The target was a KANL3/Tex30 alpha/beta hydrolase-like domain-containing protein from Acidimicrobiia: MAVAEGMPAAGLVLLSYPLHPPKKPENLRIEHFPNINVPCLFISGDRDPFGTTEEFATHLPAIKGPVTTVWLEGEGHDPKKADAEIVAAIAGWLETL

The starting design was a minibinder of 63 residues: SSFRELVAFLPPFRPRPGSGPFLARPLSEAELAELRRALAERDRDEALARALRRIAERQRRRQ

In silico complex, binder last:
Amino acid sequence: MAVAEGMPAAGLVLLSYPLHPPKKPENLRIEHFPNINVPCLFISGDRDPFGTTEEFATHLPAIKGPVTTVWLEGEGHDPKKADAEIVAAIAGWLETL
Amino acid sequence: SSFRELVAFLPPFRPRPGSGPFLARPLSEAELAELRRALAERDRDEALARALRRIAERQRRRQ
């Protein structure tokens, strides 16, 4: 990720980050996590087949910056009914910085 | 349009097959400050959505 090279990012927001393809959970997209040193907000549906709550809990600790995770109840990979929840998640995260 | 459509996708550092759609938004100190100012507005959610849209458009034009 470009953030790992000291680019001028001070925070990172990720919506529906795909930890792995739905049918290949061993193909993890996490190799850059140890190089992320800024505050991160991950927002994902709790039914998202691209990564479960347990898988995120396992892998997000590799990120060096502070990580906030928000789960959209009942949503999958393309959350269509969660706009208010997404805005609230971003607002809450901004207040912690 | 949905909030997701309004926060324009920035390219990931490297696309991979099977990733599906997702959004990754790097934010500078100035962009974070812009968003925090939106939190002080009376209609906070609308102000934040507008600020996110402005940031996304500026980032897209730099590409």
């Amino acid at each position: 990720m470009a953030v790992a090279e000291g680019m001028p990012a001070a925070g990172l927001v990720l919506l529906s980050y795909p930890l792995h393809p739905p049918k290949k959970p061993e193909n993890l997209r996490i190799e850059h996590f140890p190089n992320i040193n800024v505050p991160c907000l991950f927002i994902s549906g709790d039914r998202d087949p691209f990564g479960t709550t347990e898988e995120f809990a396992t892998h997000l600790p590799a990120i060096k910056g502070p990580v906030t995770t928000v789960w959209l109840e009942g949503e999958g990979h393309d959350p269509k009914k969660a706009d208010a929840e997404i805005v609230a998640a971003i607002a809450g995260w901004l207040e912690t910085l | 349009s949905s909030f997701r459509e309004l926060v324009a996708f920035l390219p990931p550092f490297r696309p991979r097959p099977g990733s599906g759609p997702f959004l990754a938004r790097p934010l500078s100190e100035a962009e974070l400050a812009e968003l925090r100012r939106a939190l002080a507005e009376r209609d906070r959610d609308e102000a934040l959505a507008r600020a996110l849209r402005r940031i996304a458009e500026r980032q897209r034009r730099r590409q």

Let's begin at the site. The binder laid a short strand alongside the target's Ala10 to Leu15, pairing backbone to backbone. Its helices covered a largely hydrophobic target helix running from Asp83 to Glu95, and a long loop reached toward the target's Tyr17, Arg29 and His77. Every structure and outcome that follows was computed, so each is plausible but untested by experiment. Mutations were always made in the binder, on the best design so far, which I'll call the template.

The first mutant was P11G/R25L/E29P. Pro11, in the loop, had no lasting contact, Arg25 paired its backbone with the target's Val13, and Glu29, in the second helix, leaned on the target's Ala10. Compared with the template, these mutations produced equivalent predicted binding, and were not kept. Leu25 and Pro29 preserved the old contacts, while Gly11 made none. A backbone pairing can plausibly survive a change of side chain.

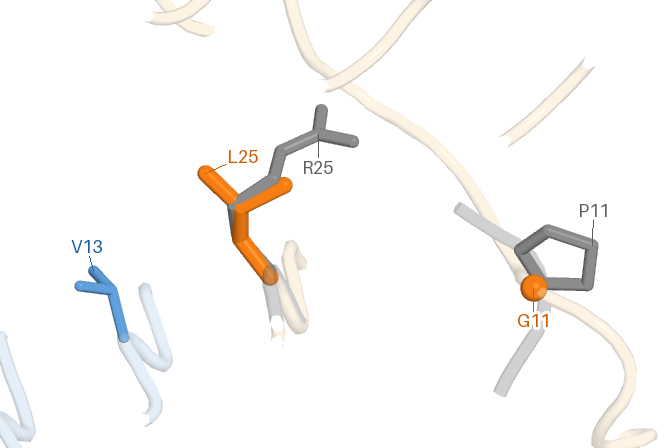
R25L and P11G beside the target's Val13, with old side chains in gray, new ones in orange and target residues in blue. Dashes in these pictures mark polar contacts in a single prediction; the text counts only contacts that most of the models share.

Next came R16K/L39Y/R44K. Arg16, in the loop, lay against the target's Arg29 and formed a salt bridge with its Glu31. In the helices, Leu39 covered the target's Ala91 and Leu94, and Arg44 bridged to its Glu95. The modelled interface bound far worse. The pose shifted, neither lysine held a contact, and Tyr39 kept only Ala91. Charge alone may not replace arginine's reach and broad hydrogen-bonding head, though the tyrosine could equally have been responsible.

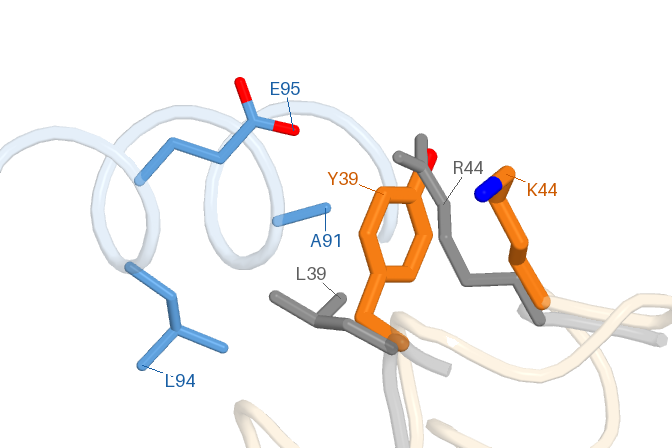
L39Y and R44K with the target's Ala91, Leu94 and Glu95.

F3W/R16E/A24L/L27P changed Arg16 along with Phe3, which sat in the first helix against the target's Asp83, Ile86 and Val87. In the strand, Ala24 grazed the target's Val13 and Leu14, while Leu27 paired with its Ala10 and Gly11 and touched Trp93. Binding-wise, the mutant was predicted to be severely impaired. No reliable placement emerged. Proline has no backbone NH to offer a neighboring strand, and Glu16 might repel the target's Glu31, but neither effect was isolated.

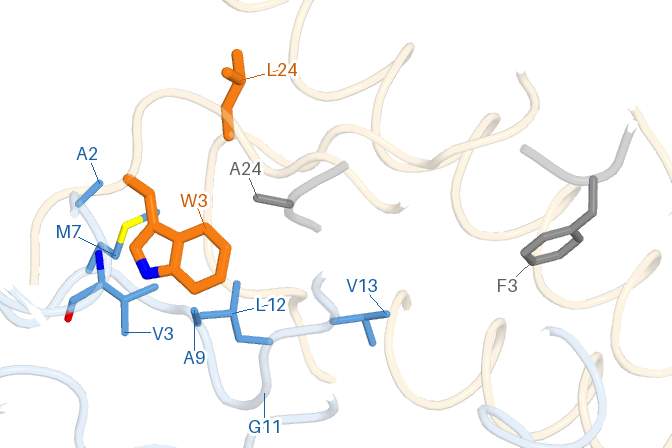
F3W and A24L overlaid near the target's Val3, Leu12 and Val13.

In F13Y/R16T/L23Q/L48M, Arg16 changed alongside three hydrophobic residues. Phe13 had touched the target's Met1 and His32, Leu23 had paired with and rested against its Leu15, and Leu48, in the third helix, had covered its Val87, Ile90, Ala91 and Leu94. With these mutations included, the binder was expected to underperform the template badly. Its position became uncertain, perhaps because a polar glutamine suited Leu15 poorly and threonine could not form the salt bridge.

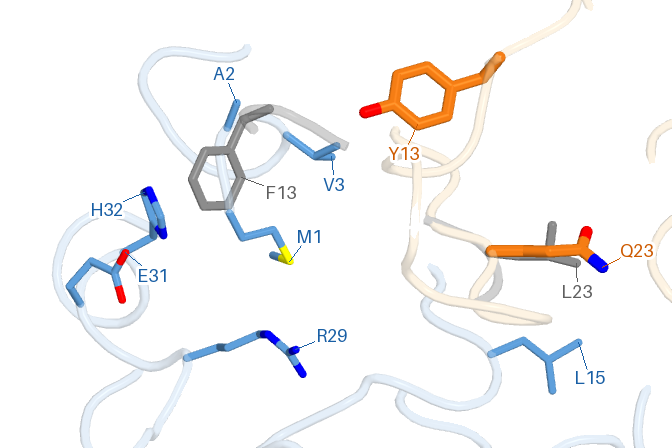
L23Q and F13Y with the target's Met1, Leu15 and His32.

The binder was then altered by S19N/P26E/L27I/L32K. Ser19 had hydrogen-bonded to the target's Arg29, Pro26 had lain on its Leu12, and Leu27 had paired at the strand's end. Leu32, in the second helix, had nestled among the target's Ala10, Trp93 and Leu97. The predicted grip was greatly loosened. In a different pose, Asn19 held nothing, Glu26 and Ile27 moved toward the target's Glu95, and Lys32 landed on its Val87 and Ala91. Putting charges against hydrophobic surfaces may have undone the original arrangement.

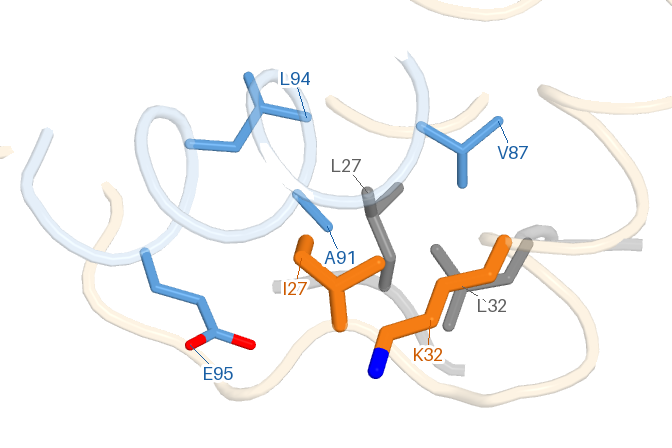
L27I and L32K overlaid near the target's Val87, Ala91, Leu94 and Glu95.

F3L/D45N/L52R addressed the target's helix, where Phe3 sat, Asp45 touched Val87 and Leu52 brushed Ile90. This mutant would presumably bind much more weakly than the template. The model could not settle on a placement. Losing the aromatic ring, or bringing a charge near the target's Ile90, might have been the cause.

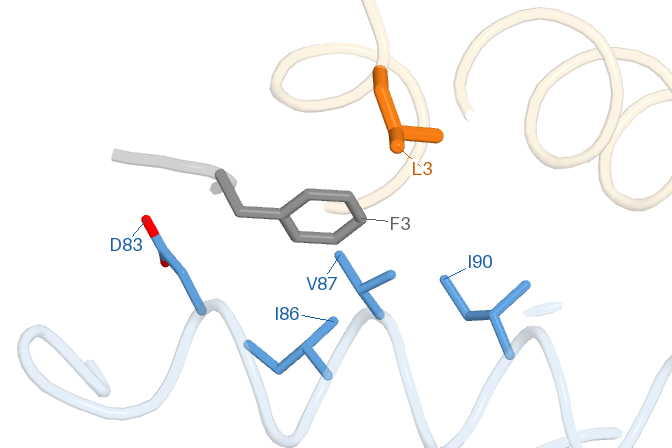
F3L overlaid near the target's Asp83, Ile86, Val87 and Ile90.

P15A replaced a loop proline that had no persistent contact with the target. Against the template, it produced far looser predicted binding. Ala15 made no contact either, so contacts could not explain the result. Proline restricts the backbone, and my inference is that it held the loop in shape for its neighbors.

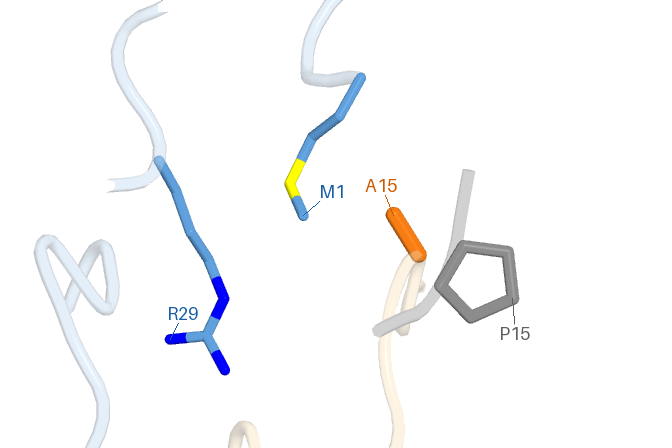
P15A with the target's Met1 and Arg29.

Then came R4A/R14L/G20H/L23I. Arg4, in the first helix, bridged to the target's Asp78, and Leu23 paired with its Leu15. In the loop, Arg14 had no regular partner, and Gly20 skimmed the target's Phe50 and His77. The interface was computed to bind far worse, with no dependable pose. Alanine could not keep the salt bridge, and histidine may have resisted a turn that glycine allowed.

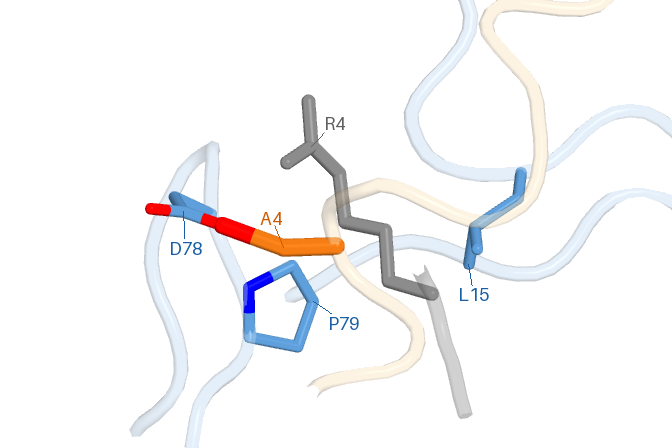
R4A with the target's Leu15, Asp78 and Pro79.

F3N/R14M/L27F revisited Phe3 on the target's helix, the unengaged Arg14, and Leu27 beside the target's Trp93. Predicted binding was heavily impaired, and the binder found no convincing position. Tryptophan, leucine and asparagine at position 3 had now all accompanied large losses. That suggested a close fit for phenylalanine, although it was never replaced alone.

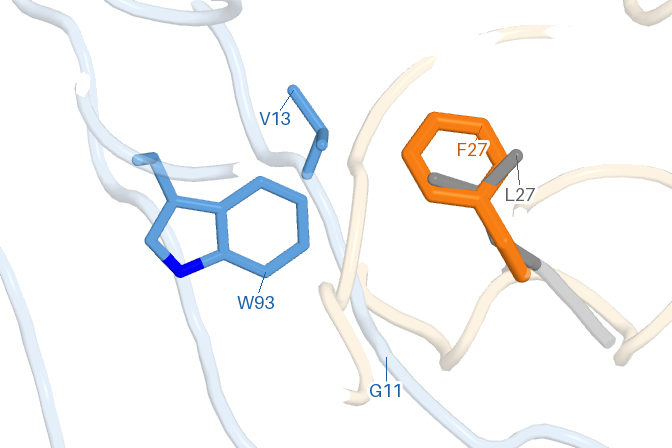
L27F overlaid near the target's Gly11, Val13 and Trp93.

In S2L/S28T/L32I/A49R, Ser2 had only brushed the target's Asp83, and Ser28 its Pro8 to Ala10. Leu32 had touched the target's Ala10, Trp93 and Leu97, while Ala49, in the third helix, had been free. With these included, the binder was predicted to outbind the template, and it became the new one. Leu2 lay against Asp83 and made a backbone hydrogen bond with it, while Arg49 bridged to the same aspartate and rested on the target's Val87. Phe3 gained the target's Leu15, Ser16 and Asp78. Thr28 stayed peripheral, and Ile32 kept Ala10 and Leu97. Engaging Asp83 from two helices seemed the likeliest benefit, though no mutation was tested separately.

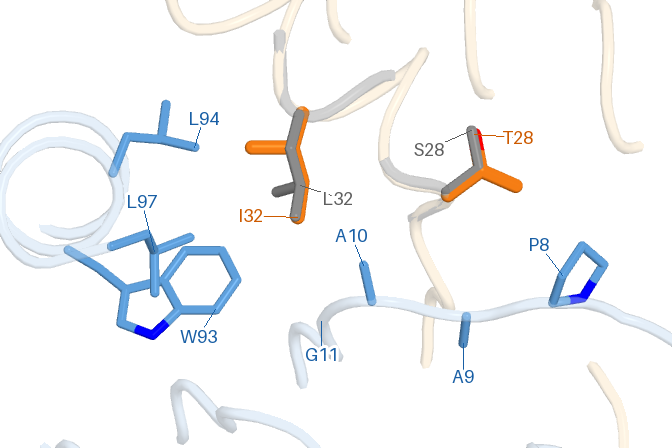
L32I and S28T with the target's Pro8 to Gly11, Trp93 and Leu97.

The binder was next altered by G18R, at a loop glycine that grazed the target's Pro22 and Phe50. Its modelled grip stayed about as it was, and the template stood. Arg18 made a backbone hydrogen bond with the target's Arg29, but Pro12 lost the target's Ala2 and Val3, and Phe13 lost its Leu12. The gain and losses may have cancelled.

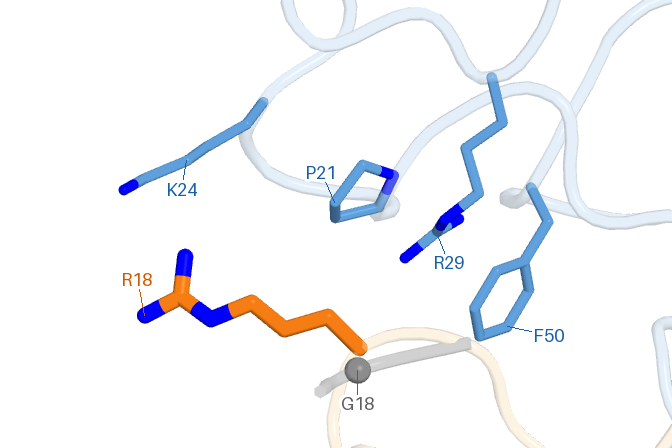
G18R with the target's Pro21, Lys24, Arg29 and Phe50.

P11L/F22L/L35V/L48Y changed Pro11, which lightly touched the target's N-terminus, and Phe22, which lay across its Ser16, Tyr17 and Pro18. Leu35 met the target's Leu94, and Leu48 its Val87, Ile90 and Ala91. The mutant was expected to bind far more weakly than the template. No trustworthy pose remained. The smaller residues at 22 and 35 may have left gaps, while tyrosine may have crowded the target's helix.

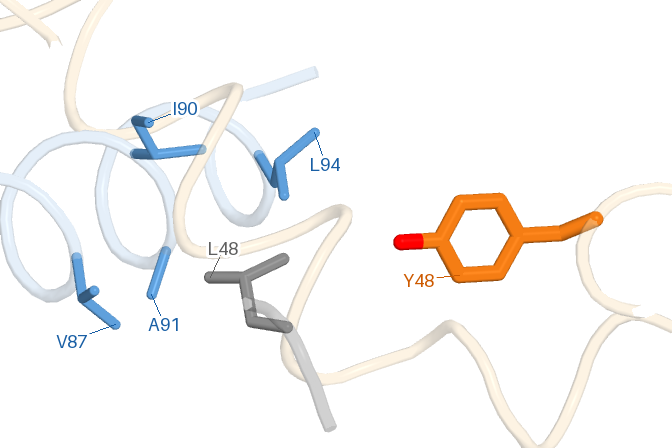
L48Y overlaid near the target's Val87, Ile90, Ala91 and Leu94.

In P21I/R36Y/L39W, Pro21 had rested on the target's His77 and made a backbone hydrogen bond with it. Arg36 had hydrogen-bonded to the backbone of the target's Leu94 and Leu97, and Leu39 had covered its Ala91 and Leu94. These mutations produced much looser predicted binding, with the placement unresolved. Both aromatics tried at 39 had accompanied large losses, hinting at limited room, though the changes at 21 and 36 could also have mattered.

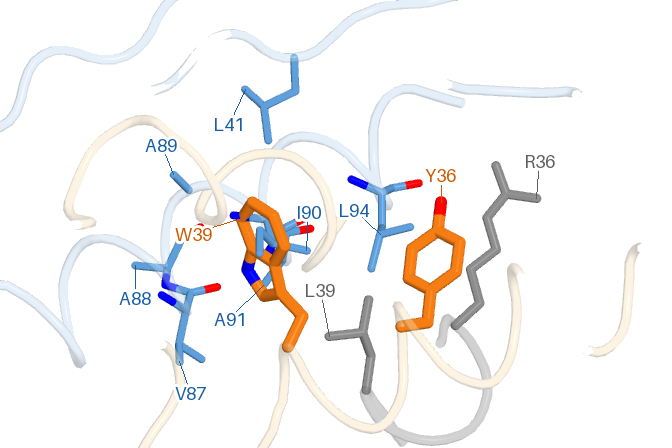
L39W and R36Y overlaid near the target's Val87, Ala91 and Leu94.

L10A/R25L/A56I changed Leu10 in the loop and Ala56 in the third helix, neither in regular contact, along with Arg25, paired with the target's Val13. The modelled interface bound better, and this mutant became the template. Leu25 kept the pairing, while Ala10 and Ile56 stayed off the target. Pro12 lost the target's Ala2 and Val3, and Arg44 its bridge to Glu95, so contacts did not account for the gain. R25L had also appeared in a neutral mutant, and the benefit may have lain in the binder's own folding.

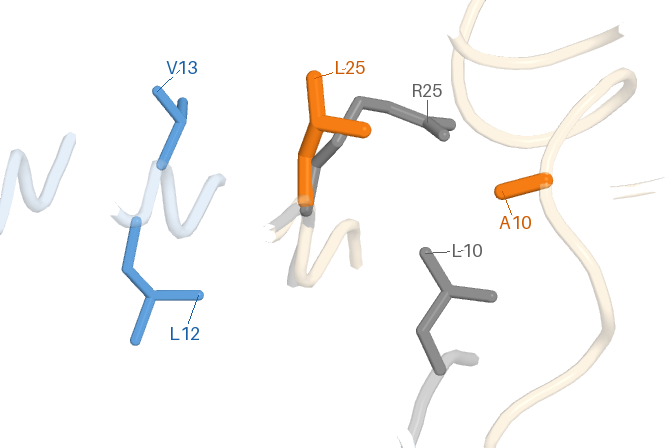
R25L and L10A with the target's Leu12 and Val13.

F9Y added a hydroxyl to a loop phenylalanine that held no lasting contact with the target. Binding-wise, the mutant was predicted to be improved, and it was carried forward. Tyr9 also stayed off the target, leaving no direct explanation. A more polar ring may simply have suited that part of the binder.

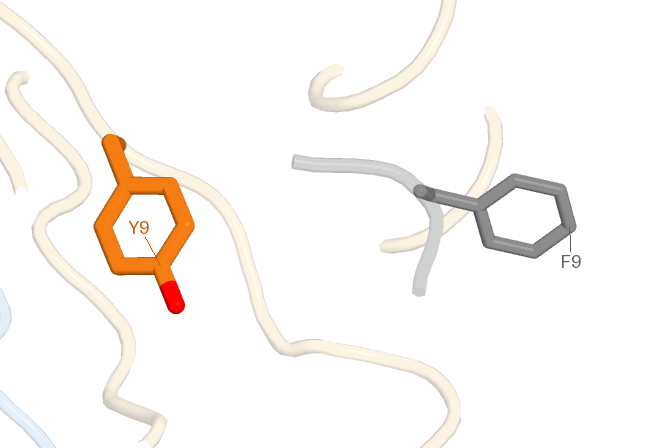
F9Y in an overlay, with no target residue close enough to be drawn.

In R4Q/S19G/L25F/D45Q, Arg4 had bridged to the target's Asp78, Ser19 had touched its Pro18, Leu25 had paired with its Val13, and Asp45 had met its Val87. With these included, the binder was expected to underperform the template, which stayed. Gln4 traded the salt bridge for a hydrogen bond, Gly19 merely skimmed the target's Phe50, Phe25 added contact with Val13, and Gln45 kept Val87. Ser1 and Phe22 gained contacts, but Pro12 lost the target's His32, and Phe13 its Leu12 and Leu14. The missing charge and loop contacts probably outweighed the additions.

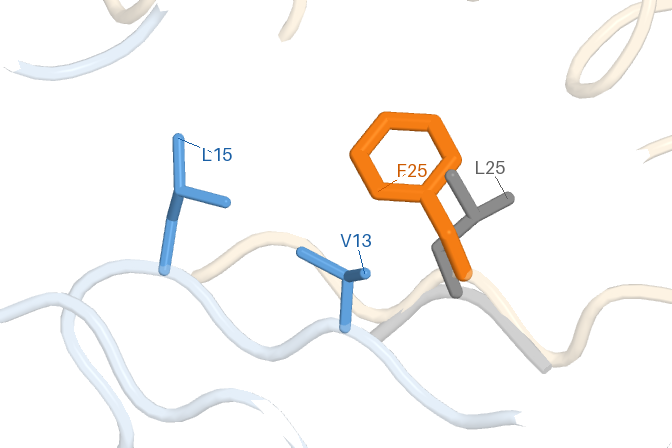
L25F with the target's Val13 and Leu15.

The best design overall was therefore the F9Y mutant. It carried S2L/F9Y/L10A/R25L/S28T/L32I/A49R/A56I, had a confidently modelled interface, and was predicted to bind far better than the start: SLFRELVAYAPPFRPRPGSGPFLALPLTEAEIAELRRALAERDRDEALRRALRRIIERQRRRQ

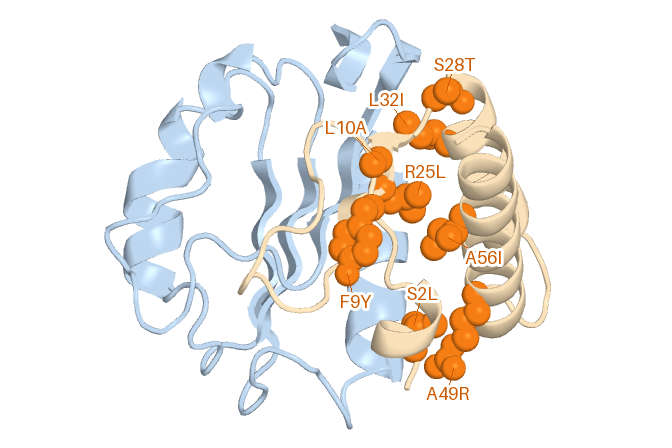
The whole final complex, with the target in pale blue, the binder in pale orange and side chains that differ from the start as orange spheres.

So what did this target want? The predictions favored a binder strand, Leu23 to Leu27, paired with the target's Ala10 to Leu15, where position 25 tolerated either arginine or leucine. They favored aliphatic side chains at binder positions 2, 32, 35, 39 and 48 against the target's helix, and phenylalanines at 3, 13 and 22 around its Leu12 to Pro18. Binder arginines at 4, 16, 44 and 49 met the target's Asp78, Glu31, Glu95 and Asp83, respectively, and Arg36 reached the backbone of its Leu94. In the binder's loop, Pro21 held the target's His77, while Pro15 and Tyr9 mattered without any steady contact.

The predictions argued most directly against replacing Pro15 with alanine. More tentatively, because those mutations came in groups, they disfavored replacing Phe3, Arg4 or Arg16, putting proline or charge at the strand's end, placing a charge at 32, and crowding the target's helix with aromatics at 39 or 48.